The target is a DinB family protein from a Chloroflexota bacterium.

Target sequence: MELTDIIRFTFERVWTTVDHALDGLTDEEISRRPNGHSNSIGWIAWHMARVEDRWFQMVLQEKPQLWESEWAAKLGMPADPNYAGGGMTPEDVDKFKTPTVQQIKDYSRAARQATSDYVNNVQPEQFDKAIDTFFGRTMTIGEIFGHVLCELNQHAGQVSYLKGYYQGYQGRVIPPPPKSQ

Starting binder sequence: GSEEFERELEELSEEFEELAGEIRPAPEDPDEFIAEMLDALLEEIERMMENGVSKVRIMRILFFMIGQYSDPEVKEVLQRAWMIVAEMNQASQ

Modelled complex:
């Protein structure tokens, strides 16, 4: 098993967890803010796709995000490369127009495909390569993989918890791992 | 290093703010303001590149600047410059 196989498997686990949590939710349910103050499921899932897009396009490849090039317009949202949810005030979150479940799935699919393409082509000797992250620090490619997986798993847990909050505890749980090919 | 980045950022930010002050009293049309500011900003970026500032360094500067402003028209100018620079086919330096 190569190190990239572990990374790929872990991304696939995160993606499956989020898809499982979104399954059966309506556009209304994903737009709800718990208690009126916390982030909605739709905001969190959108933010997750924005995180992948930013790290795997702008940071790792120094090119425009899929967001600026295509998806901001498709979702009717600002094409700002910094518009990813970070730093939003409570008023900004109140004004956030949650995309539909389908819009979130479609953007996520594009971002995940780009993530997969990068991970499938990264060579082992590149993991120690230093990258300027645009956020005031340098990180290796390996550290970036760890950082992104950590953040995405935190958010996948938030989405899964909120699904149970709205629909009641269903007794499950992360679905089985996807089959290896 | 970081001193060079800070100097370059300060220089571009000061030029950008000066340009905005020169243009702001005239156009009521947001699109006209954006077009004039973008043209002027790209001329300054071109001068920076001629003086040896790399594409990646300019991307870092613009990315930081986008985060510094809340005015939608100002941000739009910076976002368009970002996209233009990011899509350039230039040897890294």
């Amino acid at each position: 098993m190569e190190l990239t196989d572990i990374i790929r498997f872990t991304f696939e686990r995160v993606w499956t967890t989020v898809d499982h949590a979104l399954d059966g939710l309506t556009d209304e349910e994903i737009s709800r803010r718990p208690n009126g103050h916390s982030n909605s499921i739709g905001w969190i899932a959108w933010h997750m796709a924005r995180v992948e897009d930013r790290w795997f396009q702008m940071v790792l490849q120094e090119k425009p995000q899929l967001w600026e090039s295509e998806w901001a317009a498709k979702l009717g949202m600002p094409a700002d490369p910094n518009y990813a949810g970070g730093g939003m005030t409570p008023e900004d979150v109140d004004k956030f127009k949650t995309p539909t479940v389908q819009q979130i799935k479609d953007y996520s699919r594009a971002a995940r495909q780009a993530t997969s393409d990068y991970v499938n082509n990264v060579q082992p000797e590149q993991f120690d390569k230093a990258i300027d992250t645009f956020f005031g620090r340098t990180m290796t490619i390996g550290e970036i993989f760890g950082h992104v997986l950590c953040e995405l798993n935190q958010h996948a847990g938030q989405v899964s918890y909120l699904k149970g909050y709205y629909q009641g505890y269903q007794g499950r749980v992360i679905p089985p791992p996807p089959k290896s090919q | 290093g970081s001193e060079e980045f800070e100097r370059e950022l300060e220089e571009l930010s000061e030029e950008f703010e000066e340009l905005a002050g020169e243009i702001r009293p005239a156009p009521e049309d947001p699109d006209e303001f954006i077009a004039e500011m973008l043209d002027a900003l790209l001329e300054e970026i071109e001068r920076m590149m001629e003086n040896g500032v790399s594409k990646v360094r300019i991307m870092r500067i613009l990315f930081f600047m986008i985060g510094q402003y809340s005015d939608p028209e100002v941000k739009e100018v910076l976002q368009r410059a970002w996209m233009i620079v990011a899509e350039m086919n230039q040897a890294s330096q």

All structures here are computed models of binder and target, and the outcomes are predictions drawn from them, not measurements.

Round 1 makes two substitutions in binder helix 4, W82M and A86K. W82 lies against target M58, E68, P81 and F134 and hydrogen-bonds to E68, while A86 touches target P64. With this pair, the binder likely ranks below the starting design. No reliable binding pose emerges. Methionine lacks tryptophan's broad ring and hydrogen-bond donor, a plausible cost, though the lysine may contribute.

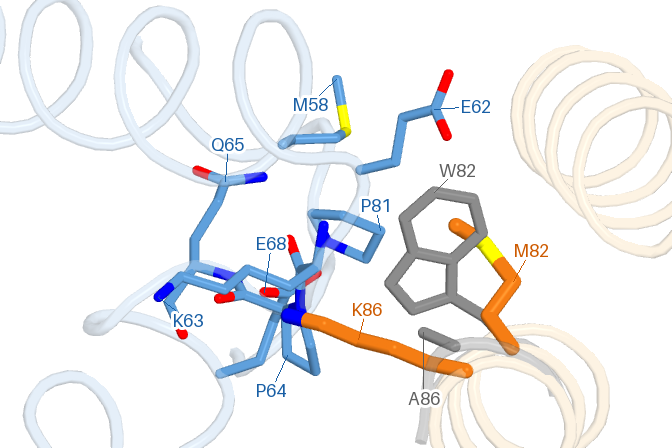
W82M and A86K overlaid on the earlier pose near target M58, P64, E68 and P81, with old side chains gray, new ones orange and target residues blue. Dashes in these pictures mark polar contacts in a single prediction; the discussion ignores those that don't recur across predictions.

Round 2 tries Q79L in helix 4, where the glutamine rests on target D80. Under Q79L, predicted affinity goes up. Leucine only grazes target E68, A79 and P81. Elsewhere, binder K55 gains a hydrogen bond to the backbone of target E62, V56 reaches target F134, and R60 loses its salt bridge to target D132. Leucine's own contacts explain little, so a subtle reseating of the binder may be responsible. Q79L is carried forward.

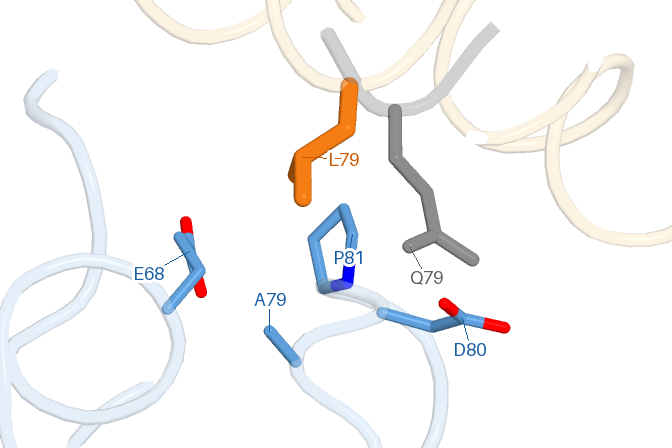
Q79L beside target E68, A79, D80 and P81.

Round 3 combines M59S and I66W in helix 3. M59 contacts target E62 and F134, and I66 contacts target D80 and P81. Scored against the target, the variant shows a large predicted loss in affinity. Its placement is uncertain. Serine may give up nonpolar packing, tryptophan may crowd the target loop, or both.

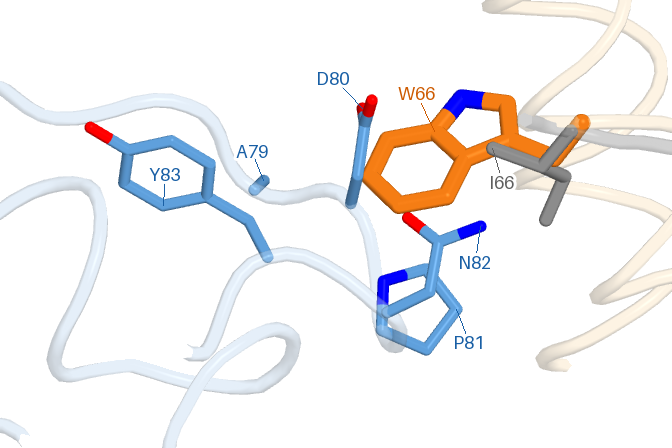
I66W overlaid on the earlier pose, near target D80, P81 and N82.

Round 4 pairs M59K, at the same contact with target E62 and F134, with M83Y in helix 4, where methionine meets target P64, E68 and S69. With these, the binder likely ranks far below the best design so far. The model finds no dependable arrangement. Lysine's charge may be unwelcome beside F134 despite the nearby glutamate, or tyrosine may be too rigid to substitute for methionine.

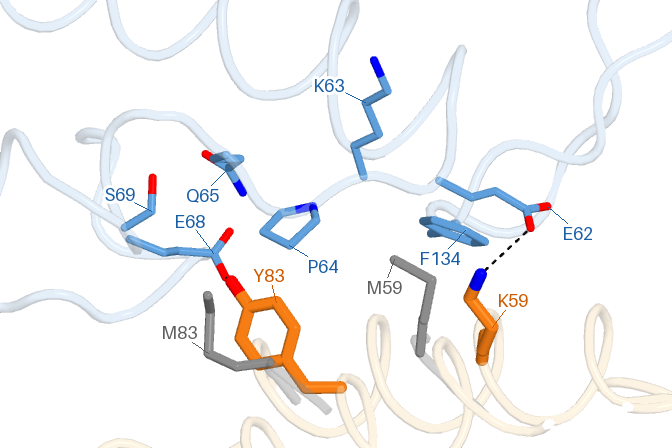
M59K and M83Y among target E62, P64, E68, S69 and F134.

Round 5 tests I66P alone, replacing the isoleucine that leans on target D80 and P81. Under I66P, predicted affinity drops sharply, and no clear pose remains. Proline cannot donate a backbone hydrogen bond and probably distorts helix 3 one turn from binder F63, which has extensive target contacts.

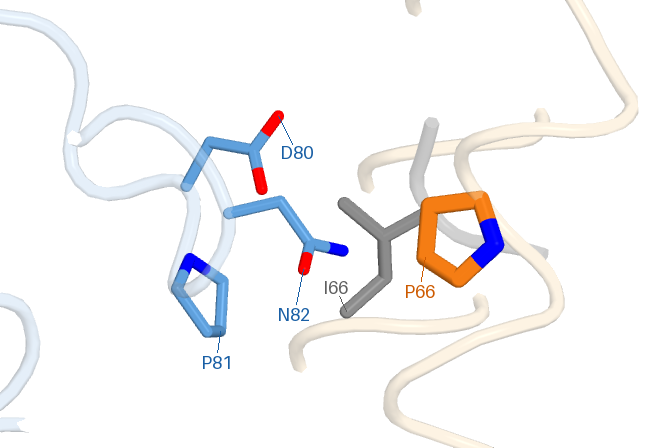
I66P next to target D80, P81 and N82.

Round 6 makes F64N in helix 3 and A86L in helix 4. F64 only brushes target F134, and A86 sits on target P64. The variant, scored against the target, gives a predicted loss in affinity. N64 makes no lasting contact, L86 touches target K63 and P64, and binder R60 regains its salt bridge to target D132. The added contacts leave the loss unexplained, although F64 might help support the binder's own fold.

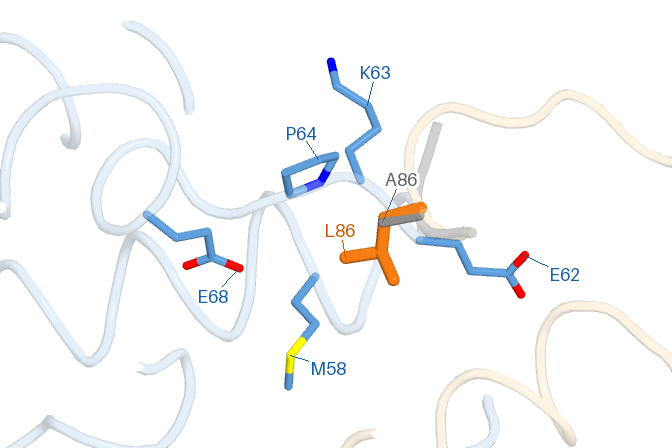
A86L near target E62, K63 and P64.

Round 7 joins M59K to W82L. Both original residues touch target F134, with M59 also reaching target E62 and W82 reaching target M58, E68 and P81. With both substitutions, the binder likely ranks well below the best design so far. It cannot be placed with confidence. Disturbing two contacts with F134 could be the cause, but their shares cannot be separated.

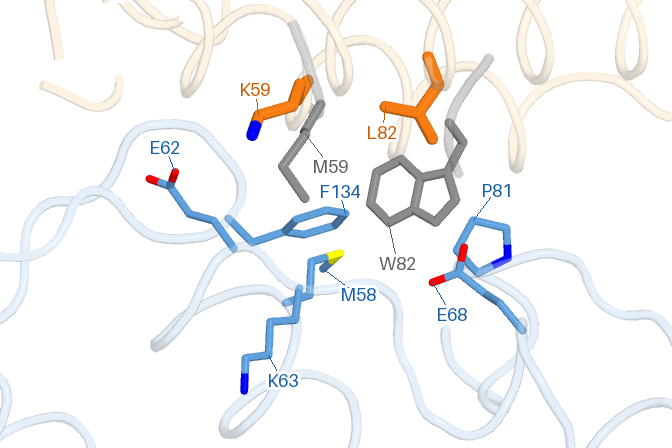
W82L and M59K around target M58, E62, E68, P81 and F134.

Round 8 introduces G67V in helix 3, where glycine just skims target N82. Under G67V, modelled affinity falls steeply, and the pose becomes unreliable. Glycine probably lets the helix approach the target loop closely, leaving no room for a branched side chain.

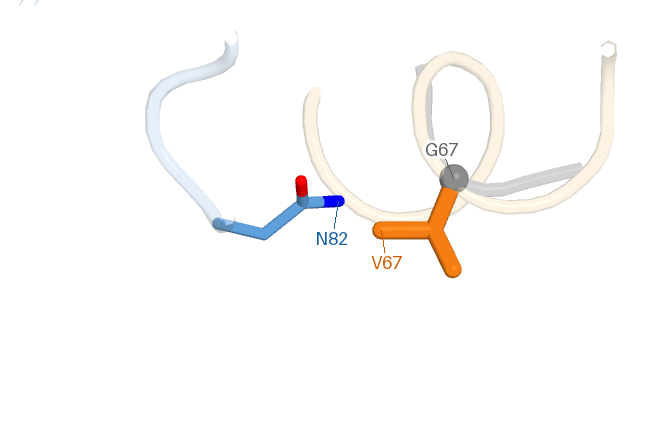
G67V overlaid on the earlier pose, beside target N82.

Round 9 tries W82K, replacing the ring that spans target M58, E68, P81 and F134. Scoring this variant against the target predicts a large loss in affinity. No convincing complex forms in the model. Lysine could in principle pair with E68, but a thin, charged chain seems a poor match for the other three, nonpolar neighbours.

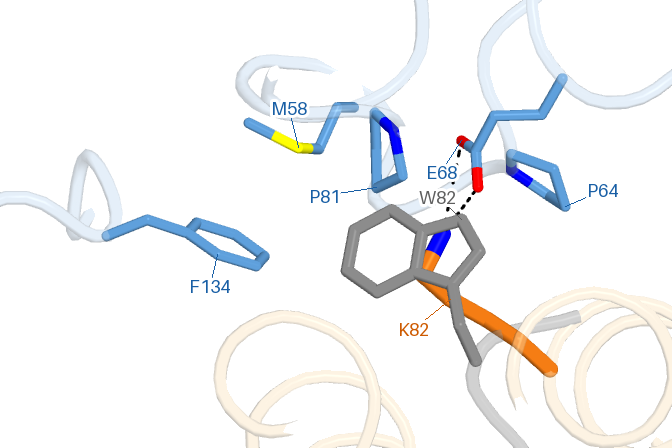
W82K amid target M58, E68, P81 and F134.

Round 10 makes F63G and F64L in helix 3. F63 lies against target R54, M58, P81 and N82 and has a backbone hydrogen bond to N82, while F64 grazes target F134. With this pair, the binder likely ranks far below the best design so far. Its position on the target is unresolved. Removing the F63 ring and putting flexible glycine into the helix is the likelier cause, though neither substitution is tested alone.

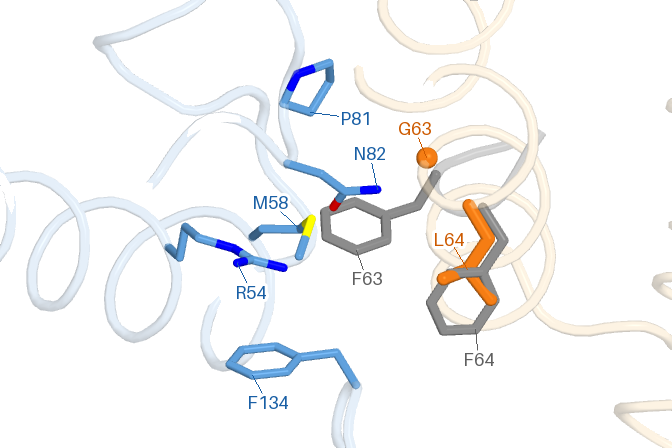
F63G and F64L with target R54, M58, P81, N82 and F134.

Round 11 tests W82L by itself, at the site bounded by target M58, E68, P81 and F134. Under W82L, predicted affinity goes down a long way, again without a trustworthy pose. Being nonpolar is apparently not enough. Like methionine and lysine, leucine offers neither the flat surface of tryptophan nor its ring NH for E68.

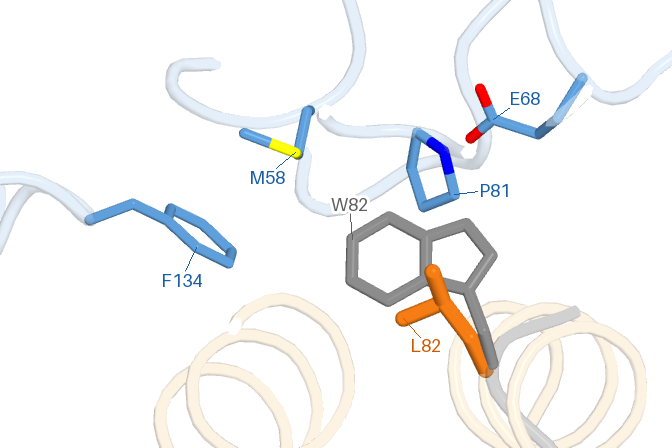
W82L overlaid on the earlier pose, among target M58, E68, P81 and F134.

Round 12 makes V56R in helix 3, where valine touches target E62 and F134. Scored against the target, V56R gives a predicted gain in affinity. Arginine forms a salt bridge with E62 and hydrogen-bonds to the backbones of target V59 and D132, while binder L79 settles against target P81. A long, positive side chain with several donors probably suits this acidic patch and its available backbone oxygens. V56R is kept alongside Q79L.

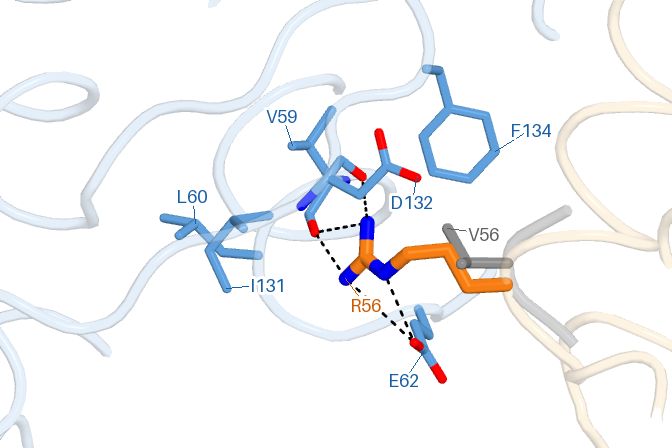
V56R with target V59, E62, D132 and F134.

Round 13 tries L79R, at a leucine that now contacts target D80 and P81. With L79R, the binder likely ranks below the best design so far. Arginine makes a salt bridge to D80 but loses P81. An exposed ion pair may not repay the lost nonpolar contact, in keeping with leucine also outranking glutamine here.

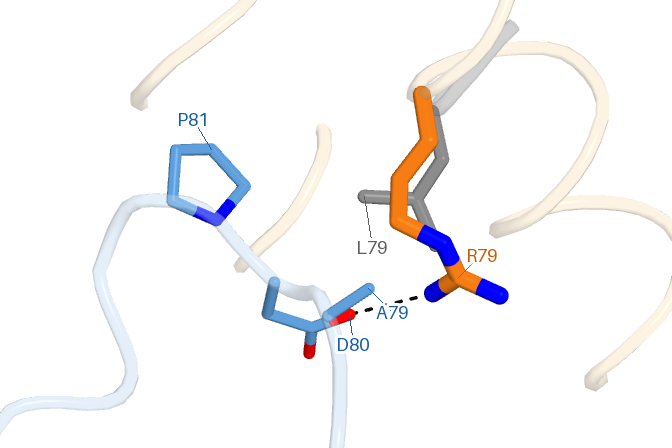
L79R near target A79, D80 and P81.

Round 14 tests E87S in helix 4, where glutamate rests against target P64. Under E87S, predicted affinity holds about steady. Serine hardly reaches P64, which suggests that this contact contributes little. The best design so far retains E87.

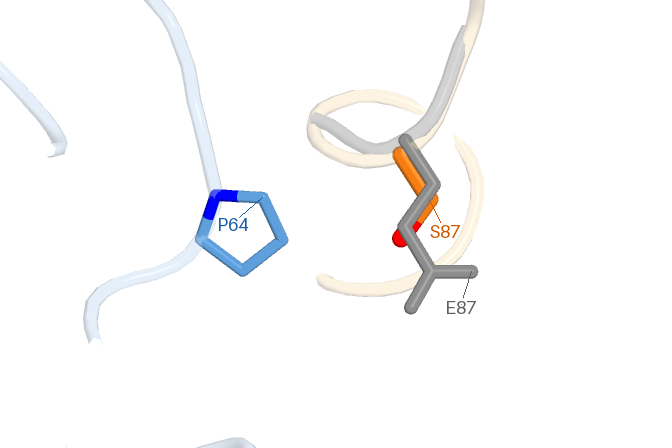
E87S beside target P64.

Round 15 introduces K55Y in helix 3. The lysine lies along target E62 and hydrogen-bonds to its backbone. This variant, scored against the target, shows a large predicted loss in affinity. Tyrosine finds no stable contact, binder R56 loses its hydrogen bond to target V59, and binder E87 leaves target P64. Lysine's charge and flexible reach probably help hold this whole edge in place.

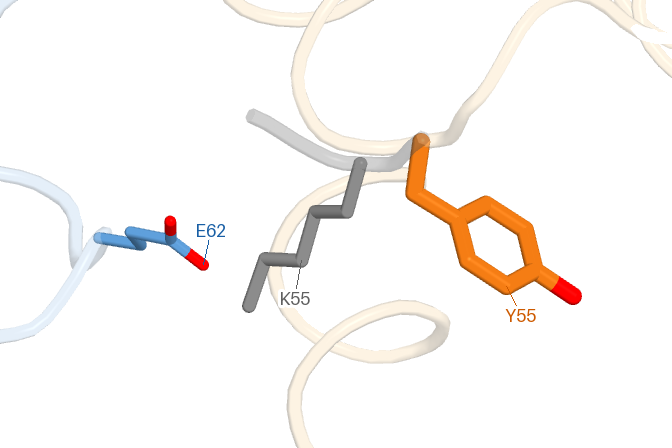
K55Y near target E62.

Round 16 combines S2E in helix 1 with I66N in helix 3. S2 has no persistent target contact, and I66 touches target P81. With these substitutions, the binder likely ranks above the best design so far. E2 reaches target G136, and N66 still meets P81. Binder R60 gains a hydrogen bond to the backbone of target F134, F63 picks up target R54, and L79 moves from P81 to target E68. A small shift in seating may explain the gain, which cannot be assigned to either substitution. Both are kept.

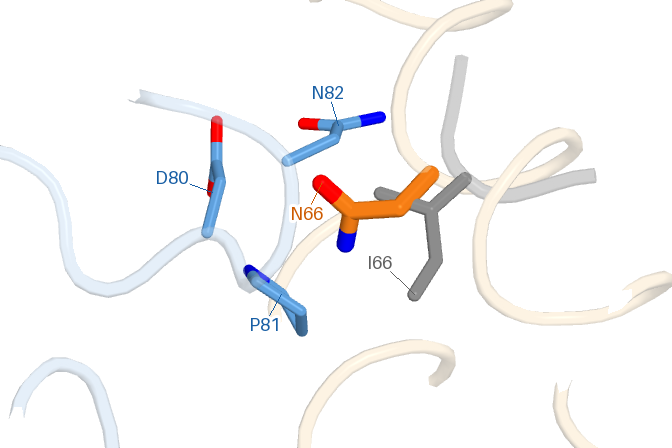
I66N next to target D80, P81 and N82.

The round 16 design, carrying S2E, V56R, I66N and Q79L, is the best overall. It has a confidently modelled interface and is predicted to bind far better than the starting design.

Final binder sequence: GEEEFERELEELSEEFEELAGEIRPAPEDPDEFIAEMLDALLEEIERMMENGVSKRRIMRILFFMNGQYSDPEVKEVLLRAWMIVAEMNQASQ

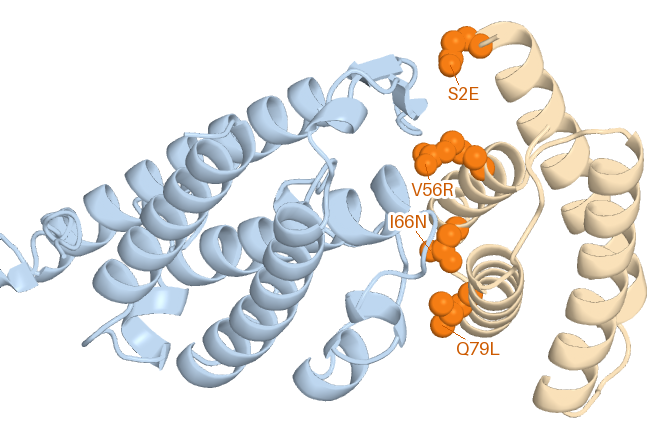
The whole final complex, with the target pale blue, the binder pale orange and side chains that differ from the start as orange spheres.

The predictions favor a binder that covers target M58, P81 and F134 with large nonpolar side chains from helices 3 and 4. Tryptophan at binder position 82, which also hydrogen-bonds to target E68, has the clearest support. F63 and M59 appear to complete this core, with M83 beside it, though all three are changed only in paired substitutions. Around target E62, the models favor long, positive side chains that can reach backbone oxygens, namely K55 and R56 on the binder.

At the binder's periphery, the predictions prefer leucine to glutamine or arginine at 79, accept asparagine at 66 together with glutamate at 2, and tolerate serine at 87. They argue against a smaller side chain at 82, tyrosine at 55, proline at 66 and added bulk at G67. A new salt bridge, as at 79, does not by itself ensure better predicted binding.